Replacing side chains in an antibody against an archaeal H protein

The surface covered by this antibody was a patch of strands and adjoining loops, where hydrophobic side chains lay alongside acidic ones and a lysine. It belonged to a probable glycine cleavage system H protein from Archaea.

Target sequence: MVAEDYEIPEGLYYSEEHEWVKVEDNLARVGITDYAQDQLGDVVYADLPEPGDKVKQTTEEKSEEMELGAVESIKAVSSVYSPLSGEVKEVNDDLEDQPELVNTDPYTGGWICVIDPEDLDSELENLMDAKAYADFLESEE

The binder was an antibody Fv, made of the variable domains of a heavy chain (HC) and a light chain (LC).

Starting sequences: VH: QVQLQQSGPELEKPGASVKISCKASGYTFKSHTMNWVKQSHGKSLEWIGLILPRSGYTSYNQKFRGKATLTVDKSSSTAYMDLLSLTSEDSAVYFCARLEGDYLSLDYWGSGTPVTVSS VL: DIELTQSPAIMSASPGEKVTMTCSASSSEAELHWYQQKSGTSPKRWIYDASKLESGVPGRFSGSGSGNSYSLTISSVEAEDDATYYCQQSYQLPMTFGSGTKVEIK

A model of the two together, with the target as the first chain:
Amino acid sequence: MVAEDYEIPEGLYYSEEHEWVKVEDNLARVGITDYAQDQLGDVVYADLPEPGDKVKQTTEEKSEEMELGAVESIKAVSSVYSPLSGEVKEVNDDLEDQPELVNTDPYTGGWICVIDPEDLDSELENLMDAKAYADFLESEE
Amino acid sequence: QVQLQQSGPELEKPGASVKISCKASGYTFKSHTMNWVKQSHGKSLEWIGLILPRSGYTSYNQKFRGKATLTVDKSSSTAYMDLLSLTSEDSAVYFCARLEGDYLSLDYWGSGTPVTVSS
Amino acid sequence: DIELTQSPAIMSASPGEKVTMTCSASSSEAELHWYQQKSGTSPKRWIYDASKLESGVPGRFSGSGSGNSYSLTISSVEAEDDATYYCQQSYQLPMTFGSGTKVEIK
């Protein structure tokens, strides 16, 4: 099964765009999943947001205000869409010199940004837990 | 329809520089890397380097470091290659080519820009 | 760098003949592709990922191989197949090309 080939940590929330959310003291840490980094290939550049940027939770009809940034490989560009509405509080400056952390440590050192969410509890209801994300990967394949 | 339109033939003297353009149309310019290839007399093809149009990130064949510089203008969907300090060995046809990411092959090629360096 | 050795450099064939050309890589792995170039034109992607035919490529063309050894076969050549065929690897940067096999149709 496709989901068995990839790490999907429990205790995180997942989007259909293959972002993860870790809730930390009413803040939300965001990155891309193990599946997404594998599909993208070796990351050579991360186009990060800036602290103070305001974003909206991603819906099916994507718009500029939903985009946090992008990660790039020679193979492809992957837009990073925000799983939550809010304001960017912190970005992972390590990715400027070590963009490969997105590949090697997608759930730890490879995080993208921290969001101060506008409506955390409500918007988390639109995201998937690990089991639902695993089922989602199987249905997309 | 994907098209890569290259600038026309160049005739230069040794020591000069030249800037070659490659205007892309028919696809989202930022979604694919742009590559440059040199075809020398005698049919040899050499990969020069690539540029990621969104970020401007470049990777060069070591042989062409200091010789070629790759840039893009995202507003005009145009990639550029500067060739510096021309010598007769730089006389060739230069192609831009789009990378198809699923298989890492060059799926569309420009028409080619002949560069002649007279002695 | 991965070297690609193409053989033969030049071949002649009459319409209807089967021709086979080879591309050997100096690496044990290559992500190999083939391009057709007619005189005075740009190369065209012809076969990608060793065996997949580009849209519009006639079915008389086939590609095979893996690892360090690849071939392109034309089961029954036609006049329009008069061209030079290049292999190219994308397994490792710098991307590299073979020196080409020129097919001349009599």

Numbering runs sequentially along each chain and follows no antibody scheme. All structures and binding outcomes here were computed, not measured.

In the starting model, CDR-H2 supplied much of the interface. HC L50 rested on target I74, and HC L52 on target E72 and I74. HC R54 formed salt bridges with target D47 and E67 while lying against A70 and E72. HC S55 met target Y45 and hydrogen-bonded to E72, and HC Y57 covered target V44. From the other loops, HC L104 reached target K75 and LC L93 reached target I74. A script chose the replacements, building each mutant on the running best.

Mutant 1. I'd call HC H32Y neutral for predicted binding. Neither histidine nor the larger tyrosine at this CDR-H1 position kept a steady contact with the target, so there was apparently little to gain or lose. The starting design remained the running best.

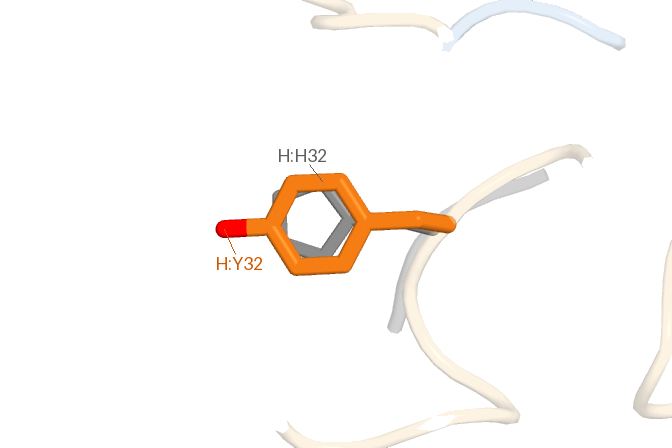
HC H32Y is shown with the old side chain in gray and the new in orange; target residues, blue in the close-ups, are too distant to appear here. Only one of the repeated predictions is pictured each time, with dashes for its possible hydrogen bonds; only those that persist from model to model count as bonds in the text.

Mutant 2. So here's the deal with HC L52Y + HC Y57H: it was predicted to bind about as well as the running best. The antibody settled into a different pose. At HC 52, leucine had touched target E72 and I74, whereas tyrosine lay against Y45, D47 and E72 and hydrogen-bonded to E72. At HC 57, tyrosine's contact with target V44 gave way to a histidine contact with Y45. The new arrangement seemed an even trade, and neither replacement was kept.

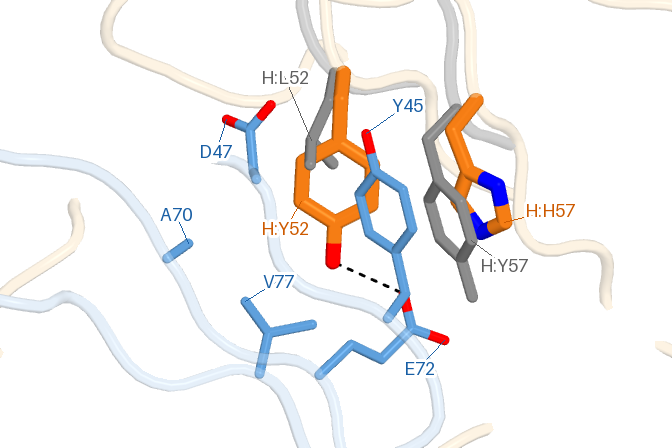
HC L52Y + HC Y57H are shown near target Y45, D47 and E72, with the old binder laid onto the new pose.

Mutant 3. For HC G101F, the consequence was a large drop in predicted binding. This CDR-H3 glycine had only grazed target K75, and with phenylalanine the antibody could not be placed reliably. Glycine fits tight spaces and permits unusual backbone angles, so a bulky ring may have crowded or reshaped the loop.

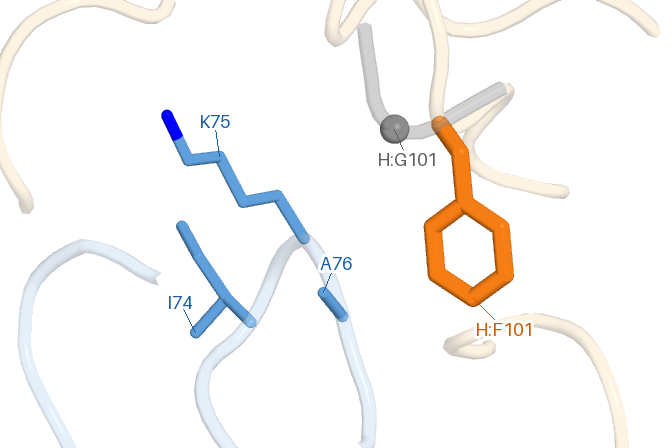
HC G101F is shown with target I74, K75 and A76.

Mutant 4. I'd call HC Y57G + HC L99A a loser by a wide margin for predicted binding. The pair removed the ring covering target V44 and shortened a CDR-H3 leucine that brushed target I74. No dependable pose emerged. Lost hydrophobic packing was a plausible cause, though the blame could not be divided between the replacements.

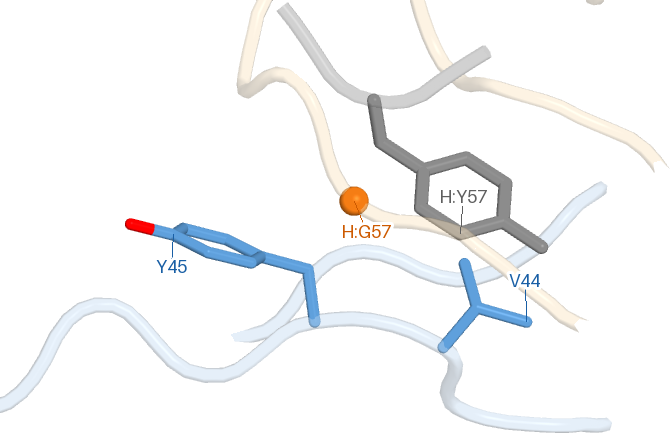
HC Y57G is shown with target V44 and Y45.

Mutant 5. Here's the deal with HC Y57W: it was predicted to bind better. Tyrosine had covered target V44, while tryptophan reached both V44 and Y45. Nearby, HC R54 gained packing against its salt-bridge partner, target D47. The broader indole ring probably suited the hydrophobic surface offered by the valine and tyrosine. This mutant became the running best.

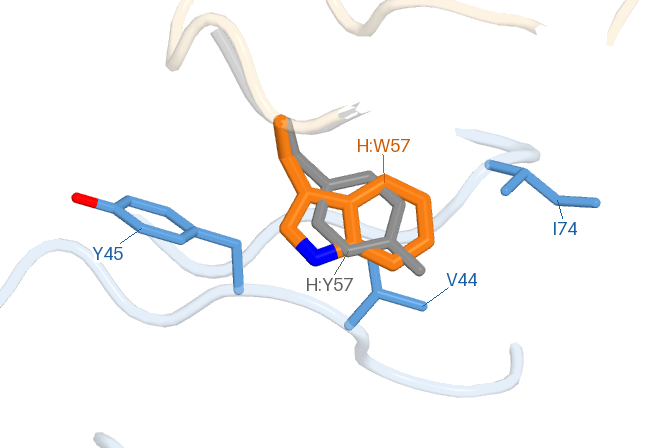
HC Y57W is shown with target V44, Y45 and I74.

Mutant 6. With HC W57T, predicted binding worsened sharply. Where tryptophan had spanned target V44 and Y45, threonine left the model without a trustworthy pose. Its short, partly polar side chain presumably could not cover the same surface, and the tryptophan stayed.

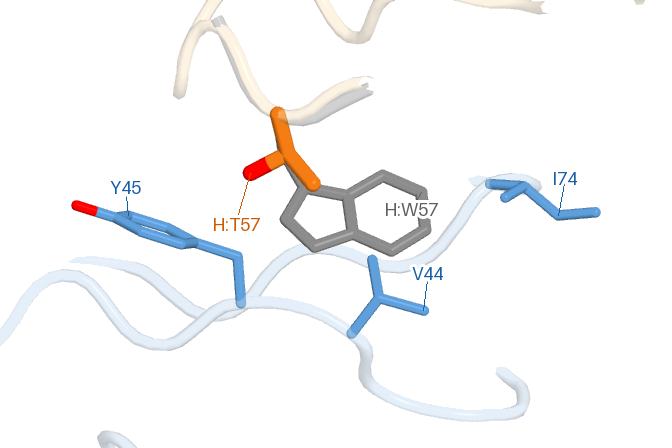
HC W57T is shown with target V44, Y45 and I74, with the mutant laid onto the earlier design's pose.

Mutant 7. I'd rate HC T33G + HC W57R a heavy loser in the binding prediction. HC T33, in CDR-H1, had made only glancing contact with target I74, while HC W57 had lain across target V44 and Y45. The mutant's placement was uncertain. A flexible, charged arginine seemed a poor substitute for indole on that surface, but losing the threonine may also have mattered.

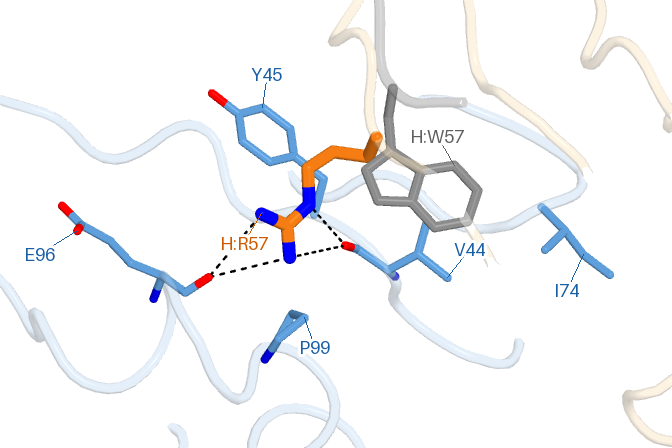
HC W57R is shown with target V44, Y45, I74, E96 and P99.

Mutant 8. The deal with HC L52I + HC G101K was much weaker predicted binding. HC L52 had leaned on target E72 and HC G101 had skimmed target K75, but the mutant gave no reliable contacts to compare. Isoleucine branches closer to the backbone than leucine, and lysine added bulk and positive charge near a target lysine. Either could have disturbed the fit.

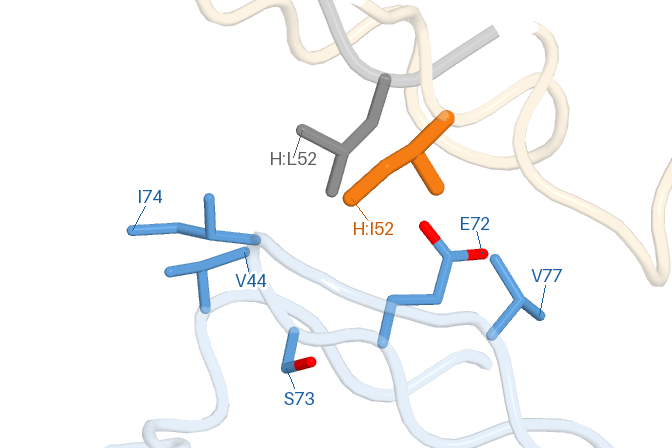
HC L52I is shown with target V44, E72, S73, I74 and V77.

Mutant 9. For HC L52Y + HC D102K, computed binding fell steeply. The leucine had touched target E72, the CDR-H3 aspartate had no lasting target contact, and the mutant found no convincing pose. Tyrosine at HC 52 had been tolerated in mutant 2, though beside histidine at HC 57 and in another pose. It may have fitted less well beside tryptophan, or the charge reversal may have unsettled CDR-H3.

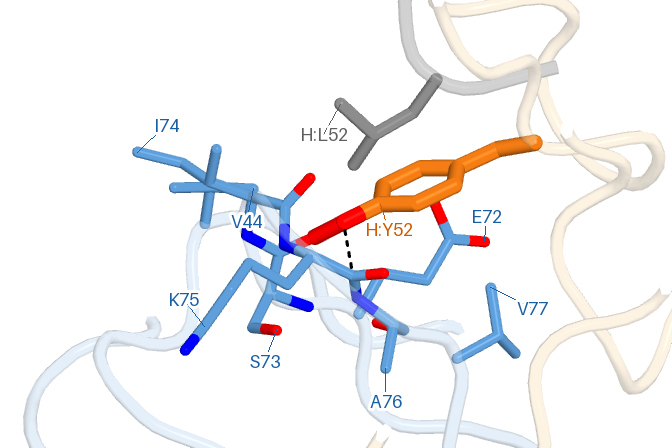
HC L52Y is shown with target residues including V44, E72, I74 and K75.

Mutant 10. I'd call HC K30T + HC H32Y a winner for predicted binding. In CDR-H1, threonine at HC 30 just brushed target V77, as lysine had, and HC 32 still made no steady contact. Elsewhere, HC R54 lost its salt bridge to target E67. These contacts did not explain the gain. HC H32Y had been neutral in the starting design, but HC K30T was not tested alone, so the credit belonged to the pair. Both joined HC Y57W in the running best.

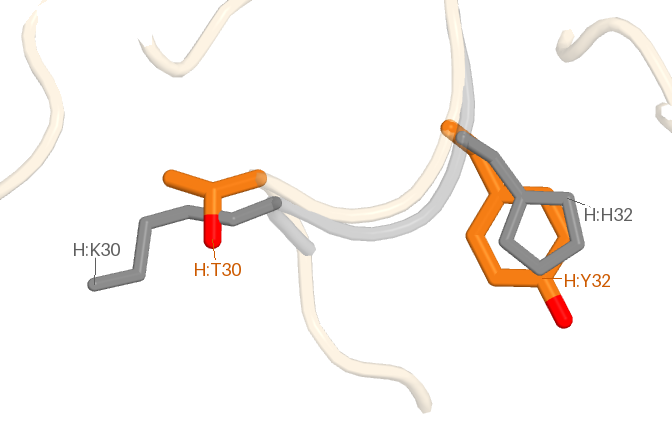
HC K30T + HC H32Y are shown, with no target residue close enough to draw.

Mutant 11. So here's the deal with LC E31Y + LC Y91K: modelled binding stayed about the same. These positions, in CDR-L1 and CDR-L3 respectively, had no persistent target contact before or after. That probably explained why sizeable changes in charge and shape mattered so little. Neither was carried forward.

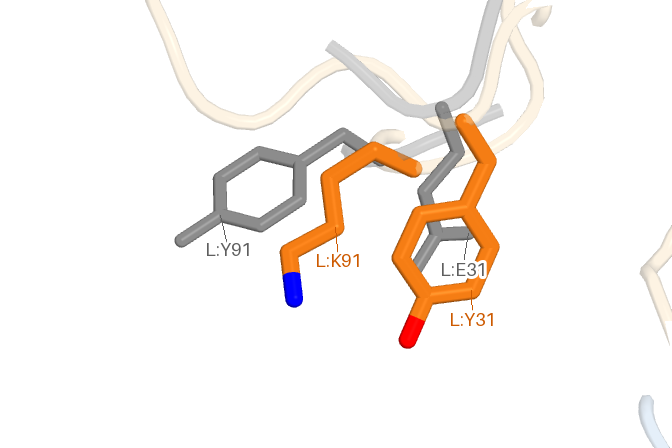
LC E31Y + LC Y91K are shown, with no target residue close enough to draw.

Mutant 12. The consequence of HC W57H + LC S90Y was far poorer predicted binding. In the running best, HC W57 rested on target V44, and LC S90 in CDR-L3 had no steady partner on the target. The mutant could not be positioned with confidence. The smaller, more polar histidine may have covered the valine poorly, although the added light-chain bulk could also have contributed.

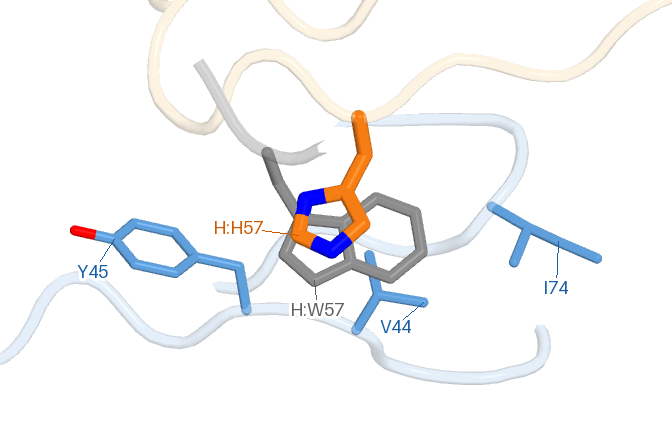
HC W57H is shown with target V44, Y45 and I74.

Mutant 13. I'd call HC L52F + HC R54N a big loser for expected binding. By now HC L52 only skirted target V44, E72, S73 and I74, whereas HC R54 lay against target D47 and E72 and formed salt bridges with both. The mutant had no well-defined pose. Short, neutral asparagine cannot make those bridges, which offered a likely explanation, but crowding by phenylalanine could not be excluded.

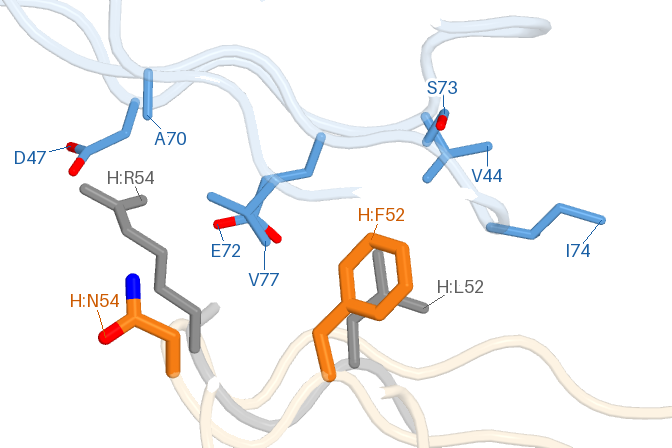
HC L52F + HC R54N are shown with target residues including V44, D47, E72 and I74.

Mutant 14. The story with HC W57L was that it bound far worse in the prediction. Tryptophan had covered target V44, and leucine yielded no credible placement. Because leucine is also hydrophobic, this single replacement suggested that greasiness alone was insufficient and that a broad, flat shape mattered.

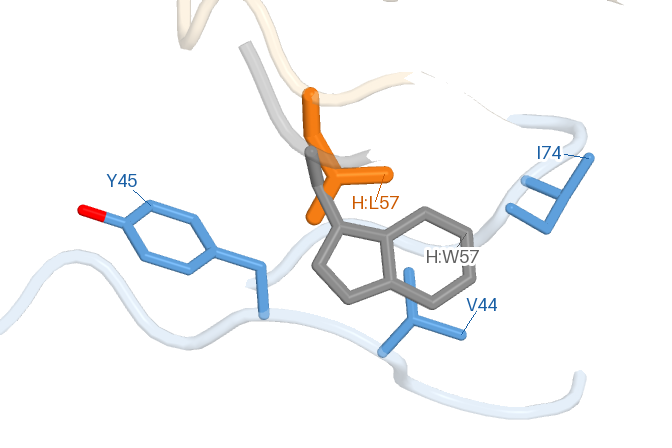
HC W57L is shown with target V44, Y45 and I74.

Mutant 15. With HC S55L + HC G101D, predicted binding worsened greatly. Serine at HC 55 had touched target Y45 and hydrogen-bonded to E72; in the mutant's altered pose, leucine met target Y35 and Q39 instead. Aspartate at HC 101 formed a salt bridge with target K75, which glycine had only grazed. That attractive pairing apparently could not offset the loss of the serine's hydrogen bond, the glycine's flexibility, or both.

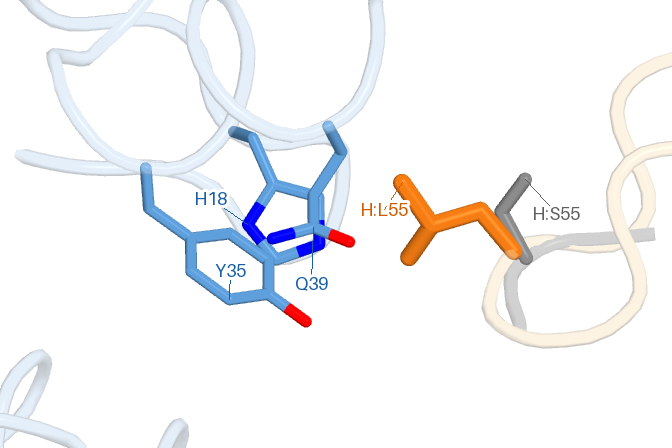
HC S55L is shown with target H18, Y35 and Q39, with the old binder laid onto the new pose.

Mutant 16. I'd call HC W57F a loser, and a large one, for predicted binding. Phenylalanine still rested on target V44, as tryptophan had, but LC L93 lost its packing against target I74. The larger ring may therefore have helped seat the antibody as a whole, though the contact changes only partly explained so large a drop. The running best was unchanged.

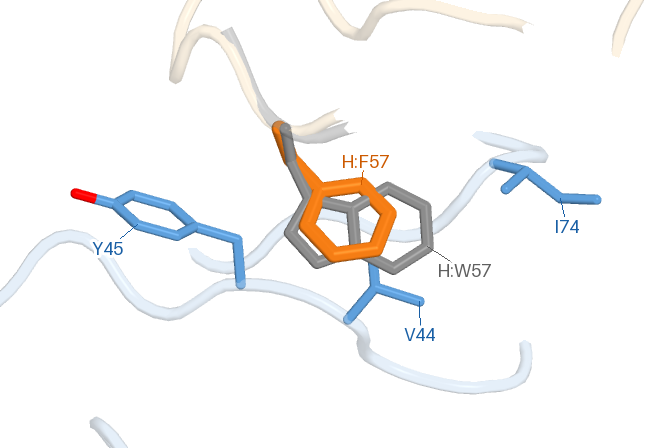
HC W57F is shown with target V44, Y45 and I74.

The best design overall was mutant 10, carrying HC K30T + HC H32Y + HC Y57W. It was predicted to bind far better than the start, and its interface was modelled with confidence.

Final sequences: VH: QVQLQQSGPELEKPGASVKISCKASGYTFTSYTMNWVKQSHGKSLEWIGLILPRSGWTSYNQKFRGKATLTVDKSSSTAYMDLLSLTSEDSAVYFCARLEGDYLSLDYWGSGTPVTVSS VL: DIELTQSPAIMSASPGEKVTMTCSASSSEAELHWYQQKSGTSPKRWIYDASKLESGVPGRFSGSGSGNSYSLTISSVEAEDDATYYCQQSYQLPMTFGSGTKVEIK

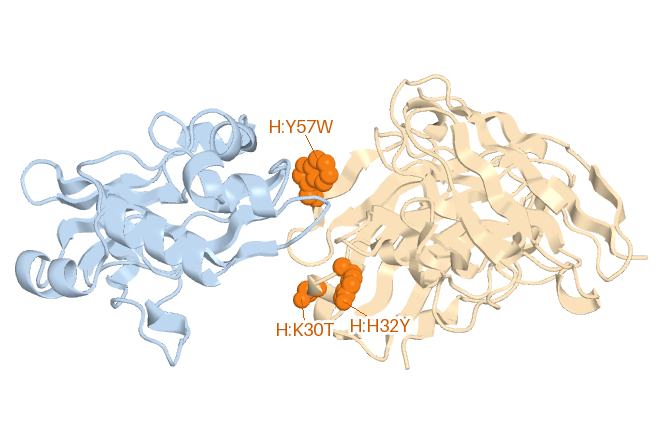
The whole final complex is shown with the target in pale blue, the binder in pale orange and the side chains that differ from the start as orange spheres.

On this target, the predictions favored hydrophobic cover for V44 and I74, together with polar partners for D47 and E72. The clearest preference was for tryptophan at HC 57, over target V44. It improved on tyrosine, while phenylalanine, leucine and threonine each fell far short of it. Arginine at HC 54 bridged target D47 and E72, and a small serine at HC 55 fitted against target Y45 while hydrogen-bonding to E72. Both appeared worth preserving, although each was replaced only as part of a pair.

Leucines completed the modelled interface, with HC L50 and LC L93 on target I74 and HC L104 along target K75, though no alternatives were tried there. HC T33 added a hydrogen bond to the backbone of target I74. The predictions also favored threonine at HC 30 together with tyrosine at HC 32, for reasons the contacts left unclear. They argued against shrinking HC 57, removing the partners of the target's acids, or replacing HC G101, where phenylalanine alone was very costly and both paired mutants fared badly, even the one that gained a salt bridge.